# Substitutions at the interface of a 64-residue minibinder and a Taylorella phage protein

The target is a phage protein from Taylorella; the sequence shown may be one domain of it.

Target sequence: MKIYIINEEYIKKLTSVDTKVSLIKNIRPKIGVIFEFHKVQYFAPLSSKDLRNKKSNYTFHLISESENLGVVHINNMVPLKDLNMVSELDFDSVKNITYKDLLMKQARILKGENFTKTLIKKADSLYQSVTKETNLNHQNGFYKKLSNNFRNLEEYAFNTNTNPPHKNKYKPYLRG

Starting design of the binder: MKEYIELDSEEELFDFLKEKNAEILEAFKDGLLSYLKIRTDDGIYEIFKQEDDDGVAIVLIKIE

Structure prediction before any mutation:
Amino acid sequence: MKIYIINEEYIKKLTSVDTKVSLIKNIRPKIGVIFEFHKVQYFAPLSSKDLRNKKSNYTFHLISESENLGVVHINNMVPLKDLNMVSELDFDSVKNITYKDLLMKQARILKGENFTKTLIKKADSLYQSVTKETNLNHQNGFYKKLSNNFRNLEEYAFNTNTNPPHKNKYKPYLRG
Amino acid sequence: MKEYIELDSEEELFDFLKEKNAEILEAFKDGLLSYLKIRTDDGIYEIFKQEDDDGVAIVLIKIE
Repeated sequence: MKIYIINEEYIKKLTSVDTKVSLIKNIRPKIGVIFEFHKVQYFAPLSSKDLRNKKSNYTFHLISESENLGVVHINNMVPLKDLNMVSELDFDSVKNITYKDLLMKQARILKGENFTKTLIKKADSLYQSVTKETNLNHQNGFYKKLSNNFRNLEEYAFNTNTNPPHKNKYKPYLRG
Repeated sequence: MKEYIELDSEEELFDFLKEKNAEILEAFKDGLLSYLKIRTDDGIYEIFKQEDDDGVAIVLIKIE
């Protein structure tokens, strides 16, 4: 898988459909990977956070078990309307040498066929958990709440009507 | 249609909880992710938090 930058205007449109899309705003600088399952292309952000010590990994996938190479955040994945919503990362444009080295190490692992297959299997598992109609498990309820509404985002992305099916109203926080 | 609020820090979240006299109805944490359901003087909110590279993102949705 290659590393891409997602269009911020597209993210804003998706946020109007599902406000939890905005949880990616501090994943710098909206860099991620693209993979496909069920003929839908998904973008999932990359992070440098060290989650190797966590026992639960249902919402993320480690880039490496042995090195601190960060994660793919599966819960934050969004469907792509088309490839015009992303641009390929130019590594030479990355000025911070430590960050560039991290991205290059991540990119080598992301090219692995077995890594890609495992990531897609985990993404599909989370997708099924979120989109199931009859889920009685309490823990799955929390993972569903903490994940994007993939069905609603797909309806927006792939319908001929580009208006969100359910528009949430932003209210700025004002103290007092 | 649901109203939502974005907060940029845990300090803003703490101020919101204090200002609204929040009672925690439900809580869950997993990795960098947190969920709260709260009762306040003006309704019930669901609160979603994710910490990452550039800080914390917090979304509040008024559900009642």

Structures and outcomes alike are computed, not measured: the effect of each sequence change is inferred from how a structure prediction model rates the interface.

## The site

The target surface combines three features. Nonpolar and aromatic side chains (Leu23, Leu51, Phe60, Phe142, Tyr143, Leu146) form greasy patches. Lysines (Lys20, Lys25, Lys49, Lys54, Lys145) surround them with positive charge. Polar groups such as Ser22, Ser48, Asn75, Asn76 and His73 lie between.

In the starting design, binder strand 2 faces Phe142 and Tyr143, strand 4 runs past Lys145, Leu23 and Asn76, and the acidic loop at Asp52 to Asp54 meets target residues 25 to 28, Ser47, Ser48 and His73. Strand 1 and helix 1 also touch the target's C-terminal tail, from Asn168 to Arg175.

## Helix 1, strand 2 and the polar side of strand 4

Trial 1 combines Glu3Gly/Glu12Met/Glu26Pro. In the binder, Glu3 and Glu12 make only marginal contact with the target's tail, while Glu26, on strand 2, lies against target Phe142. For binding to the target, the combination is predicted to be detrimental. The modelled pose differs, and none of the three new residues keeps a steady contact. Proline is often poorly tolerated within a strand, which may contribute, but the three effects are not separated.

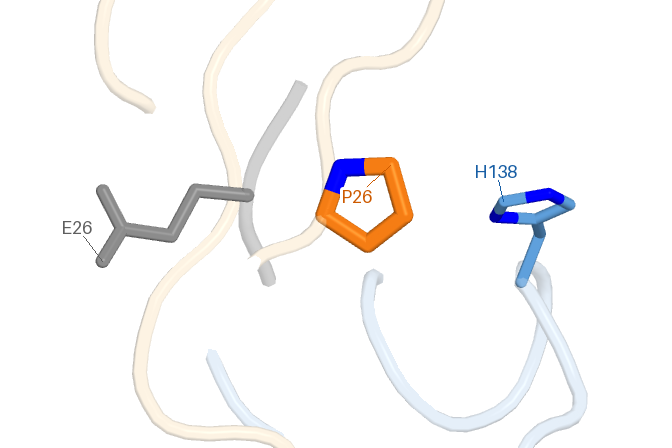
Close-up of Glu26Pro, old side chain gray, new one orange and target His138 blue, with the old binder laid onto the new pose. Dashes in these pictures mark polar contacts in a single prediction; the discussion ignores those that don't recur across predictions.

Trial 2 tests Glu46Gln/Gln50Thr on strand 4. Glu46 forms a salt bridge with target Lys145; Gln50 rests on Leu23 and hydrogen-bonds to Asn76. Against the working design, the double variant loses heavily on predicted affinity. The model offers no trustworthy placement, so new contacts cannot be read. A plausible reason is that glutamine has no charge to offer Lys145, while threonine is shorter than the glutamine it replaces.

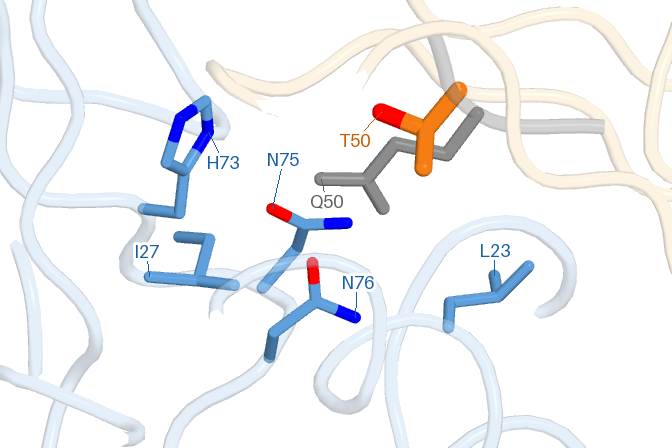
Close-up of Gln50Thr with target residues Leu23, Ile27, His73, Asn75 and Asn76.

Trial 3 joins Phe16Leu/Glu46Lys/Asp52Glu. Phe16, on helix 1, packs against Tyr173 in the target's tail; Glu46 pairs with Lys145; Asp52, in the acidic loop, touches Ile27 and hydrogen-bonds to Ser47 and His73. It is this triple variant whose binding is assessed here, and that binding is predicted to be far weaker than that of the working design. The new arrangement is not reliably resolved. Lys46 would put like charge opposite Lys145, a likely but unisolated cause.

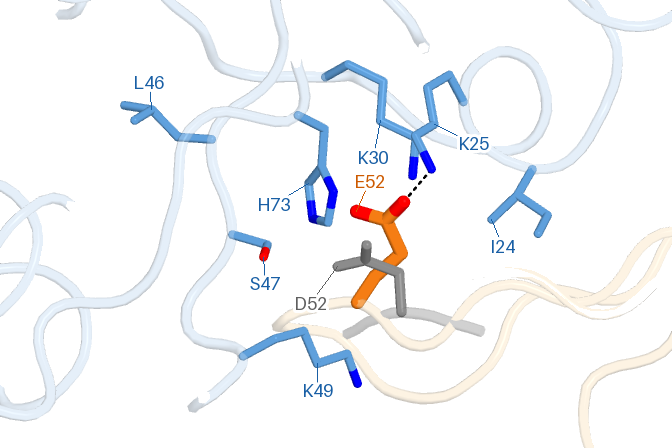
Close-up of Asp52Glu with target residues including Lys25, Ser47, Lys49 and His73.

Trial 4 makes Glu6Asp/Glu46Ser/Gln50Met. Glu6, on strand 1, forms a salt bridge with target Lys25 and packs on Tyr170; Glu46 and Gln50 hold the Lys145 and Leu23/Asn76 contacts described above. The set is computed to be strongly detrimental for binding to the target. Again no dependable pose emerges. Serine cannot replace glutamate's charge, and methionine cannot replace glutamine's polar amide, so lost polar pairing is a reasonable inference for the set as a whole.

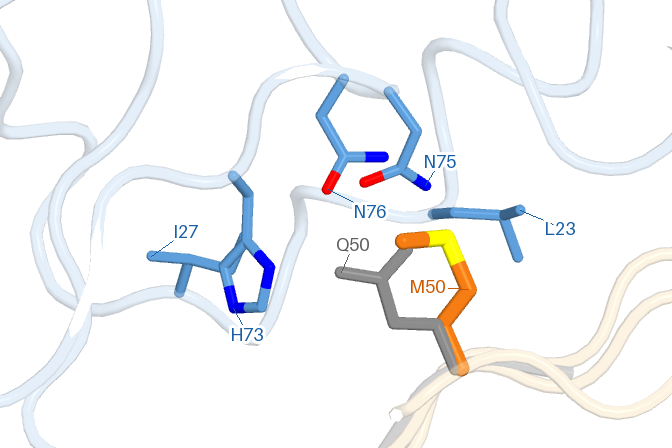
Close-up of Gln50Met, laid onto the earlier design's pose, with target residues Leu23, Ile27, His73, Asn75 and Asn76.

## The strand 2 to strand 3 loop and the neighbouring strands

Trial 5 brings together Asp15Glu/Leu32His/Lys49Tyr. Asp15, on helix 1, forms a salt bridge with Arg175 in the target's tail. Leu32, in the loop after strand 2, packs on Lys49 and Leu51 of the target. The binder's own Lys49, on strand 4, only grazes Leu23. Against the working design, the triple variant wins on predicted affinity, and all three substitutions are carried forward. His32 now packs on Leu51 and Phe60, Tyr49 lightly touches Leu23 and Leu146, and Glu15 has no steady partner. Elsewhere, Phe48 gains Leu23 while Glu6 gives up its salt bridge with Lys25. Histidine's aromatic ring suits a place beside Phe60, which may help, though the gain belongs to the set.

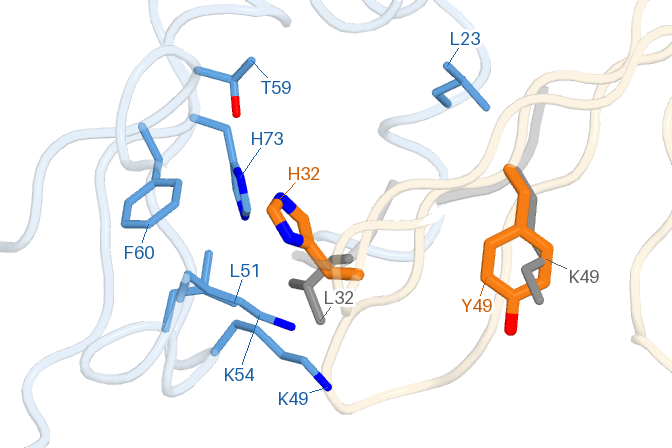
Close-up of Leu32His and Lys49Tyr with target residues including Leu23, Leu51, Phe60 and His73.

Trial 6 tests Asp30Glu/Phe48Trp. Asp30, on strand 2, packs on and hydrogen-bonds to target Tyr143; Phe48, on strand 4, covers Lys20, Leu23, Lys145 and Leu146. The binding of this double variant is predicted to be far weaker than that of the working design. No reliable pose shows where the new side chains go. Both are larger than the ones they replace, so crowding is possible, but neither substitution is isolated.

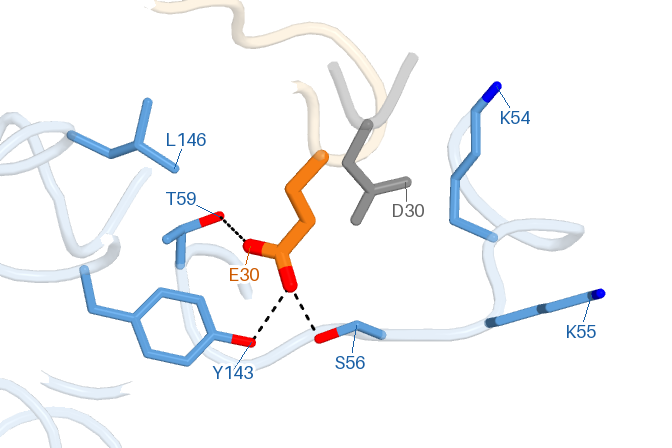
Close-up of Asp30Glu with target residues including Lys54, Ser56, Tyr143 and Leu146.

Trial 7 pairs strand 1 with the acidic loop through Tyr4Arg/Asp52Asn/Gly55Asp. Tyr4 packs on target Thr19, Asp52 hydrogen-bonds to Ser47 and His73, and Gly55 sits at the edge of Asn26. For binding to the target, the combination is predicted to be detrimental. The pose shifts. Arg4 keeps Thr19 and adds a hydrogen bond to it, Asn52 turns to Asn26, Ile27 and the backbone of Leu23, and Asp55 packs on Asn26. Meanwhile, Phe28 and Asp30 both lose Tyr143. That loss on strand 2 may outweigh the local gains.

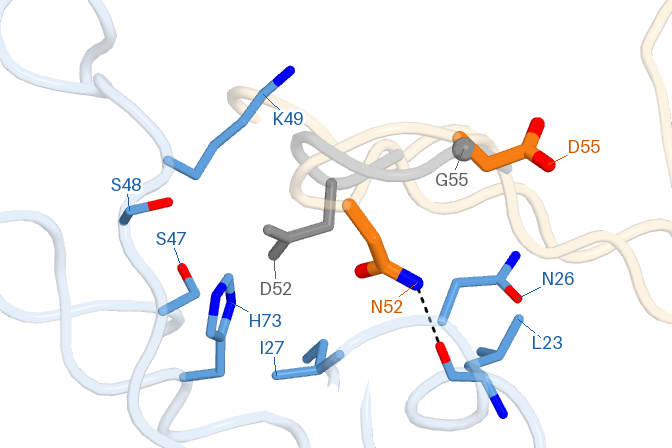
Close-up of Asp52Asn and Gly55Asp with target residues including Leu23, Asn26, Ser47 and His73.

## Strands 1, 3 and 5 and the acidic loop

Trial 8 introduces Leu7Phe/Glu46Gln/Asp53Tyr. The backbone of Leu7 hydrogen-bonds to target Lys25, Glu46 pairs with Lys145, and Asp53 hydrogen-bonds to Ser48 while packing on Lys49. Against the working design, this variant is expected to lose on affinity by a large margin. Phe7 and Tyr53 are left with marginal contacts to Lys25 and Lys49 respectively, and Gln46 has no steady one. Two acids disappear from a lysine-rich surface, a likely contributor, although Leu7Phe changes at the same time.

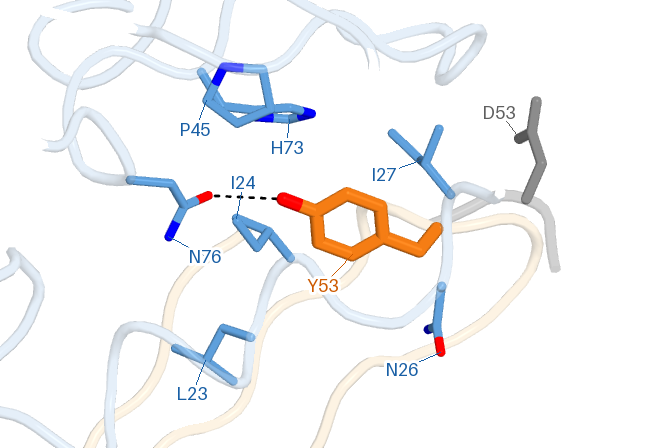
Close-up of Asp53Tyr with target residues including Leu23, Asn26, Ile27 and His73.

Trial 9 tests Gly55Asn/Val59Glu. Gly55 only brushes Asn26 of the target, whereas Val59, on strand 5, packs on Leu23. The modelled binding of the pair is far weaker than that of the working design. No placement is firm enough to interpret. Glutamate brings charge to a spot where valine meets a nonpolar leucine, which probably costs binding, but the part played by Asn55 remains unknown.

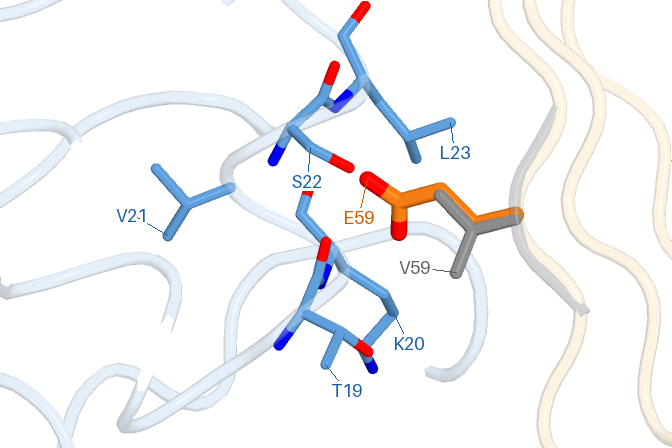
Close-up of Val59Glu, laid onto the earlier design's pose, with target residues Thr19, Lys20, Val21, Ser22 and Leu23.

Trial 10 changes Tyr35Arg/Gln50Asn. Tyr35, on strand 3, packs on target Phe142, Lys145 and Leu146; Gln50 packs on Leu23 and hydrogen-bonds to Asn75 and Asn76. For binding to the target, the pair is predicted to be severely detrimental. The resulting pose is too uncertain to describe. Arg35 would add positive charge near Lys145, and repulsion there is a plausible cause. Asn50 keeps the amide but is shorter, so it may contribute as well.

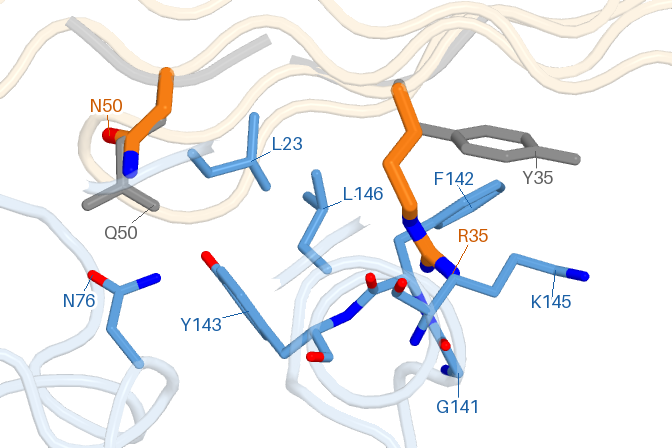
Close-up of Tyr35Arg and Gln50Asn, laid onto the earlier design's pose, with target residues including Leu23, Asn76, Phe142 and Lys145.

## Strand 2 against the Phe142 patch, and the charged rim

Trial 11 combines Glu6Asn/Asp30Met. In the working design, Glu6 only skims Ser22 and Lys25, while Asp30 packs on and hydrogen-bonds to Tyr143. Against the working design, the double variant wins on predicted affinity, and both substitutions are carried forward. Asn6 now hydrogen-bonds to Ser22, and Met30 packs on Phe142, Tyr143 and Leu146. Binder Glu51 also gains a salt bridge with target Lys54, although binder Lys29 now lies near that same lysine. Methionine's nonpolar chain suits the greasy patch better than a charged aspartate, a likely but unisolated source of the gain.

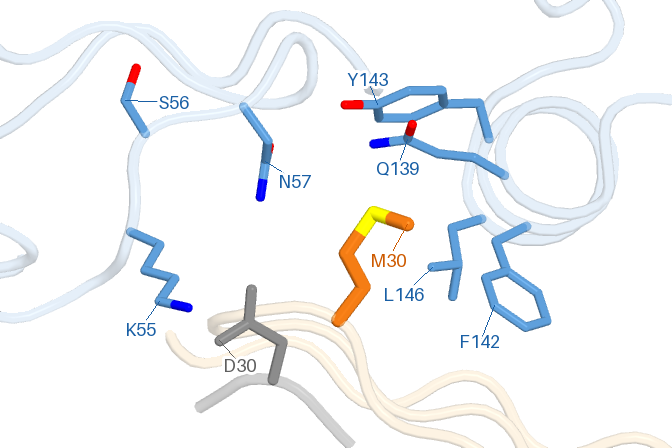
Close-up of Asp30Met with target residues including Asn57, Phe142, Tyr143 and Leu146.

Trial 12 makes Glu46Arg/Asp52Arg/Val59Leu. Glu46 holds its salt bridge with Lys145, Asp52 packs on Lys25 and His73 with a hydrogen bond to the latter, and Val59 covers Leu23. The binding of this triple variant is predicted to be far weaker than that of the working design. The model does not settle on a credible pose. Two arginines replace acids beside target lysines, so charge repulsion is the simplest inference.

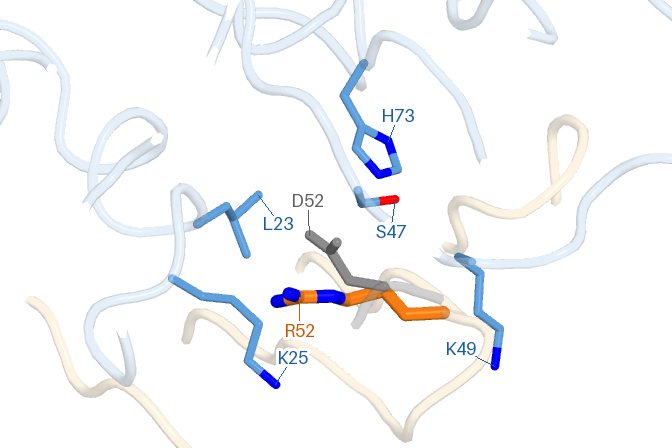
Close-up of Asp52Arg, laid onto the earlier design's pose, with target residues Leu23, Lys25, Ser47, Lys49 and His73.

Trial 13 tests Phe48Glu/Asp53Gln. Phe48 lies over target Lys20 and Lys145. Asp53 packs on Ser47 and hydrogen-bonds to Ser48, and its backbone bonds to Lys25. The pair is computed to be strongly detrimental for binding to the target. No trustworthy contacts replace the old ones. Glutamate could in principle attract the lysines, so charge at position 48 does not explain the result; losing phenylalanine's nonpolar surface may.

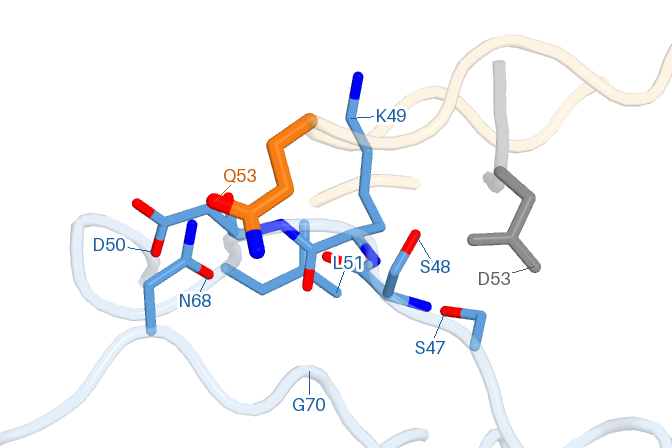
Close-up of Asp53Gln, laid onto the earlier design's pose, with target residues including Ser47, Ser48, Lys49 and Leu51.

## His32, Met30 and the strand 5 edge

Trial 14 tests Asn6Glu/His32Ile. Asn6 hydrogen-bonds to target Ser22, and His32 packs on Leu51 and Phe60. Against the working design, the double variant loses heavily on predicted affinity. Glu6 moves to a salt bridge with Lys171 in the tail, and Ile32 keeps Leu51 but not Phe60. Phe48 also loses Lys145. The missing Ser22 and Phe60 contacts offer a plausible reason, with the two substitutions unseparated.

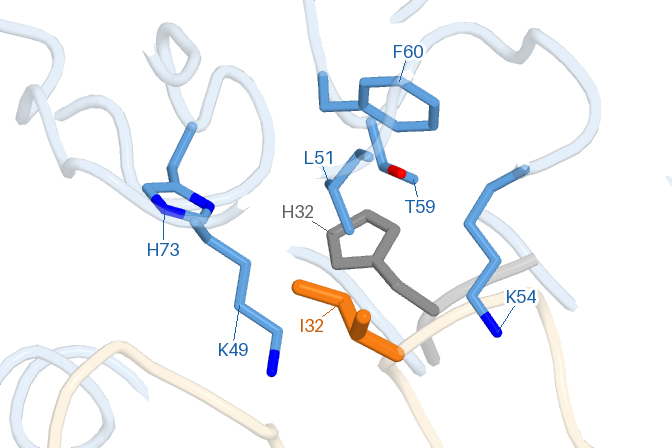
Close-up of His32Ile with target residues including Lys49, Leu51, Phe60 and His73.

Trial 15 makes Tyr4Phe/Val59Leu. Tyr4 packs on target Thr19 and Val59 on Leu23. The binding of this variant is predicted to be on par with that of the working design, which therefore stays unchanged. Phe4 keeps Thr19; Leu59 keeps Leu23 and adds Thr19 and Lys20, while neighbouring Ile61 loses Thr19. Both replacements remain nonpolar or aromatic, which fits the small net effect.

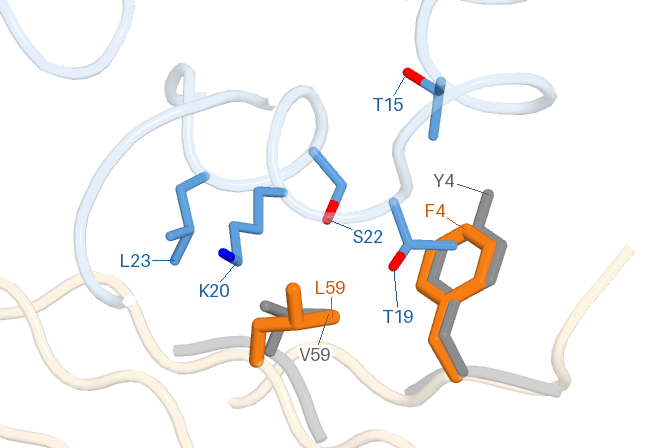
Close-up of Tyr4Phe and Val59Leu with target residues Thr15, Thr19, Lys20, Ser22 and Leu23.

Trial 16 combines Met30Leu/Leu33Ser. Met30 packs on Phe142, Tyr143 and Leu146, and Leu33, on strand 3, packs on Thr59 and Leu146. For binding to the target, the pair is predicted to be detrimental. The pose shifts. Leu30 retains its three partners and adds Thr59; Ser33 keeps Leu146, loses Thr59 and hydrogen-bonds to Asn75. His32 leaves Leu51 and Phe60 for His73 and Asn76. Serine's smaller nonpolar surface is a likely contributor.

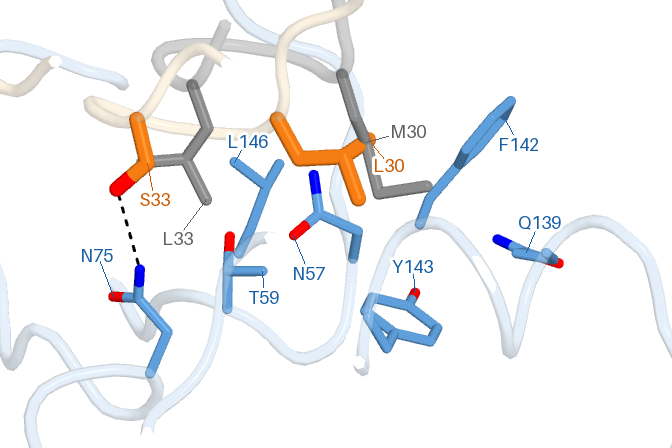
Close-up of Met30Leu and Leu33Ser with target residues including Thr59, Asn75, Phe142 and Leu146.

Trial 17 joins Asn6Glu/Met30Asp/His32Ile, replacing the residues that touch Ser22, the Phe142 patch, and Leu51 with Phe60. Against the working design, the triple variant is predicted to lose on affinity by a wide margin. Glu6 only grazes Ser22 and Lys25, Asp30 hydrogen-bonds to Asn57, and Ile32 packs on Lys49 and Leu51. Asp30 gives up all three nonpolar partners of Met30, a likely cost. However, Asn6Glu/His32Ile already fares far worse without it, so its own share is unclear.

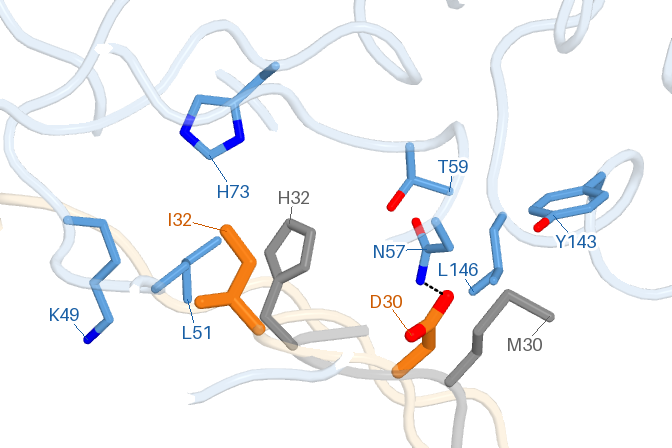
Close-up of Met30Asp and His32Ile with target residues including Leu51, Asn57, Tyr143 and Leu146.

Trial 18 tests Phe28Leu/Tyr35Phe/Glu46Asp. Phe28, on strand 2, packs on Phe142, Lys145 and Leu146; Tyr35 packs on Lys145; Glu46 forms a salt bridge with the same lysine. The binding of this triple variant is predicted to be about equal to that of the working design, which is retained. Leu28 loses only Leu146, Phe35 keeps Lys145, and Asp46 has no steady contact. Leu33 gains Asn75, and the backbone of Gly55 hydrogen-bonds to Lys49. These gains may offset the losses.

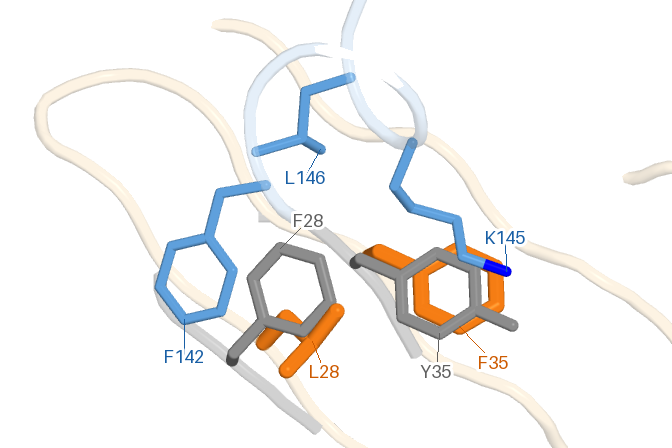
Close-up of Phe28Leu and Tyr35Phe with target residues Phe142, Lys145 and Leu146.

Trial 19 makes Phe28Tyr/His32Phe/Ala57Glu. Phe28 and His32 hold the contacts already described, and Ala57, on strand 5, packs on Leu23 and Lys25. For binding to the target, the set is predicted to be severely detrimental. No pose is reliable enough to show new contacts. Glutamate at position 57 would put a long, charged chain where small alanine meets Leu23, a plausible cost, but the other two substitutions cannot be excluded.

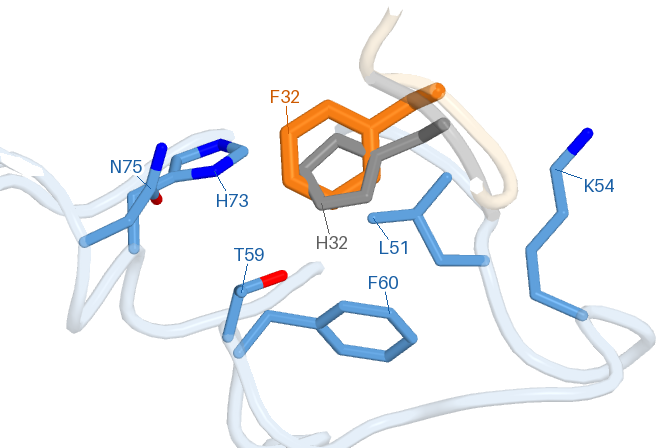
Close-up of His32Phe with target residues including Leu51, Phe60, His73 and Asn75.

## The overall best design

The best design overall is the one produced by trial 11. It carries Glu6Asn/Asp15Glu/Asp30Met/Leu32His/Lys49Tyr relative to the start, and its predicted binding is far stronger.

Final design: MKEYINLDSEEELFEFLKEKNAEILEAFKMGHLSYLKIRTDDGIYEIFYQEDDDGVAIVLIKIE

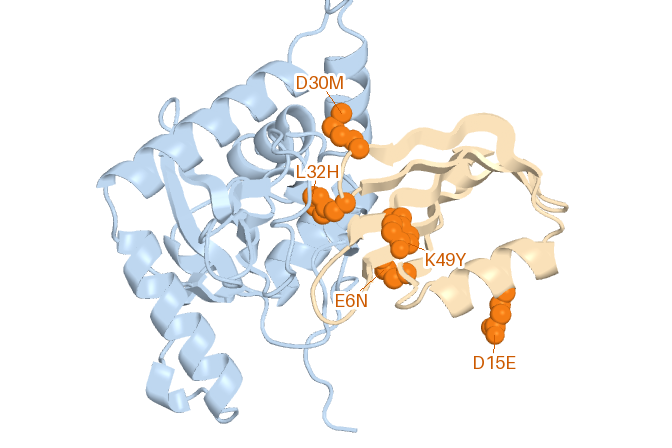
The whole final complex, target pale blue and binder pale orange, with side chains that differ from the start as orange spheres.

## What this target wants from a binder

The predictions favor a nonpolar surface on strands 2 and 3. Phe28, Met30 and Leu33 cover Phe142, Tyr143, Leu146 and Thr59. Leucine at 28 appears tolerable alongside two other conservative changes, and at 30 it keeps the contacts, though its effect on binding is not isolated. Position 35 accepts phenylalanine in that same tied set, whereas arginine appears in a far weaker pair.

On strand 4, the favored pattern is phenylalanine at 48, glutamine at 50 and an acid at 46. Tryptophan or glutamate at 48, and threonine, methionine or asparagine at 50, occur only in much weaker combinations. Neutral or basic residues at 46 do too. Yet aspartate there ties without a steady contact, so the salt bridge with Lys145 itself may not be essential.

The loop favors Asp52 and Asp53, which meet Lys25, Ser47, Ser48 and His73; every replacement tried there accompanies weaker predicted binding. Asn6 reaches Ser22, and His32 reaches Leu51 and Phe60. On strand 5, small Ala57 and nonpolar Val59 suit Leu23, with leucine at 59 tolerated beside Tyr4Phe.

The things to avoid are added positive charge facing the target's lysines and charged side chains against Leu23 or the Phe142 patch. Because every trial joins several substitutions, these remain preferences of the model, not isolated effects.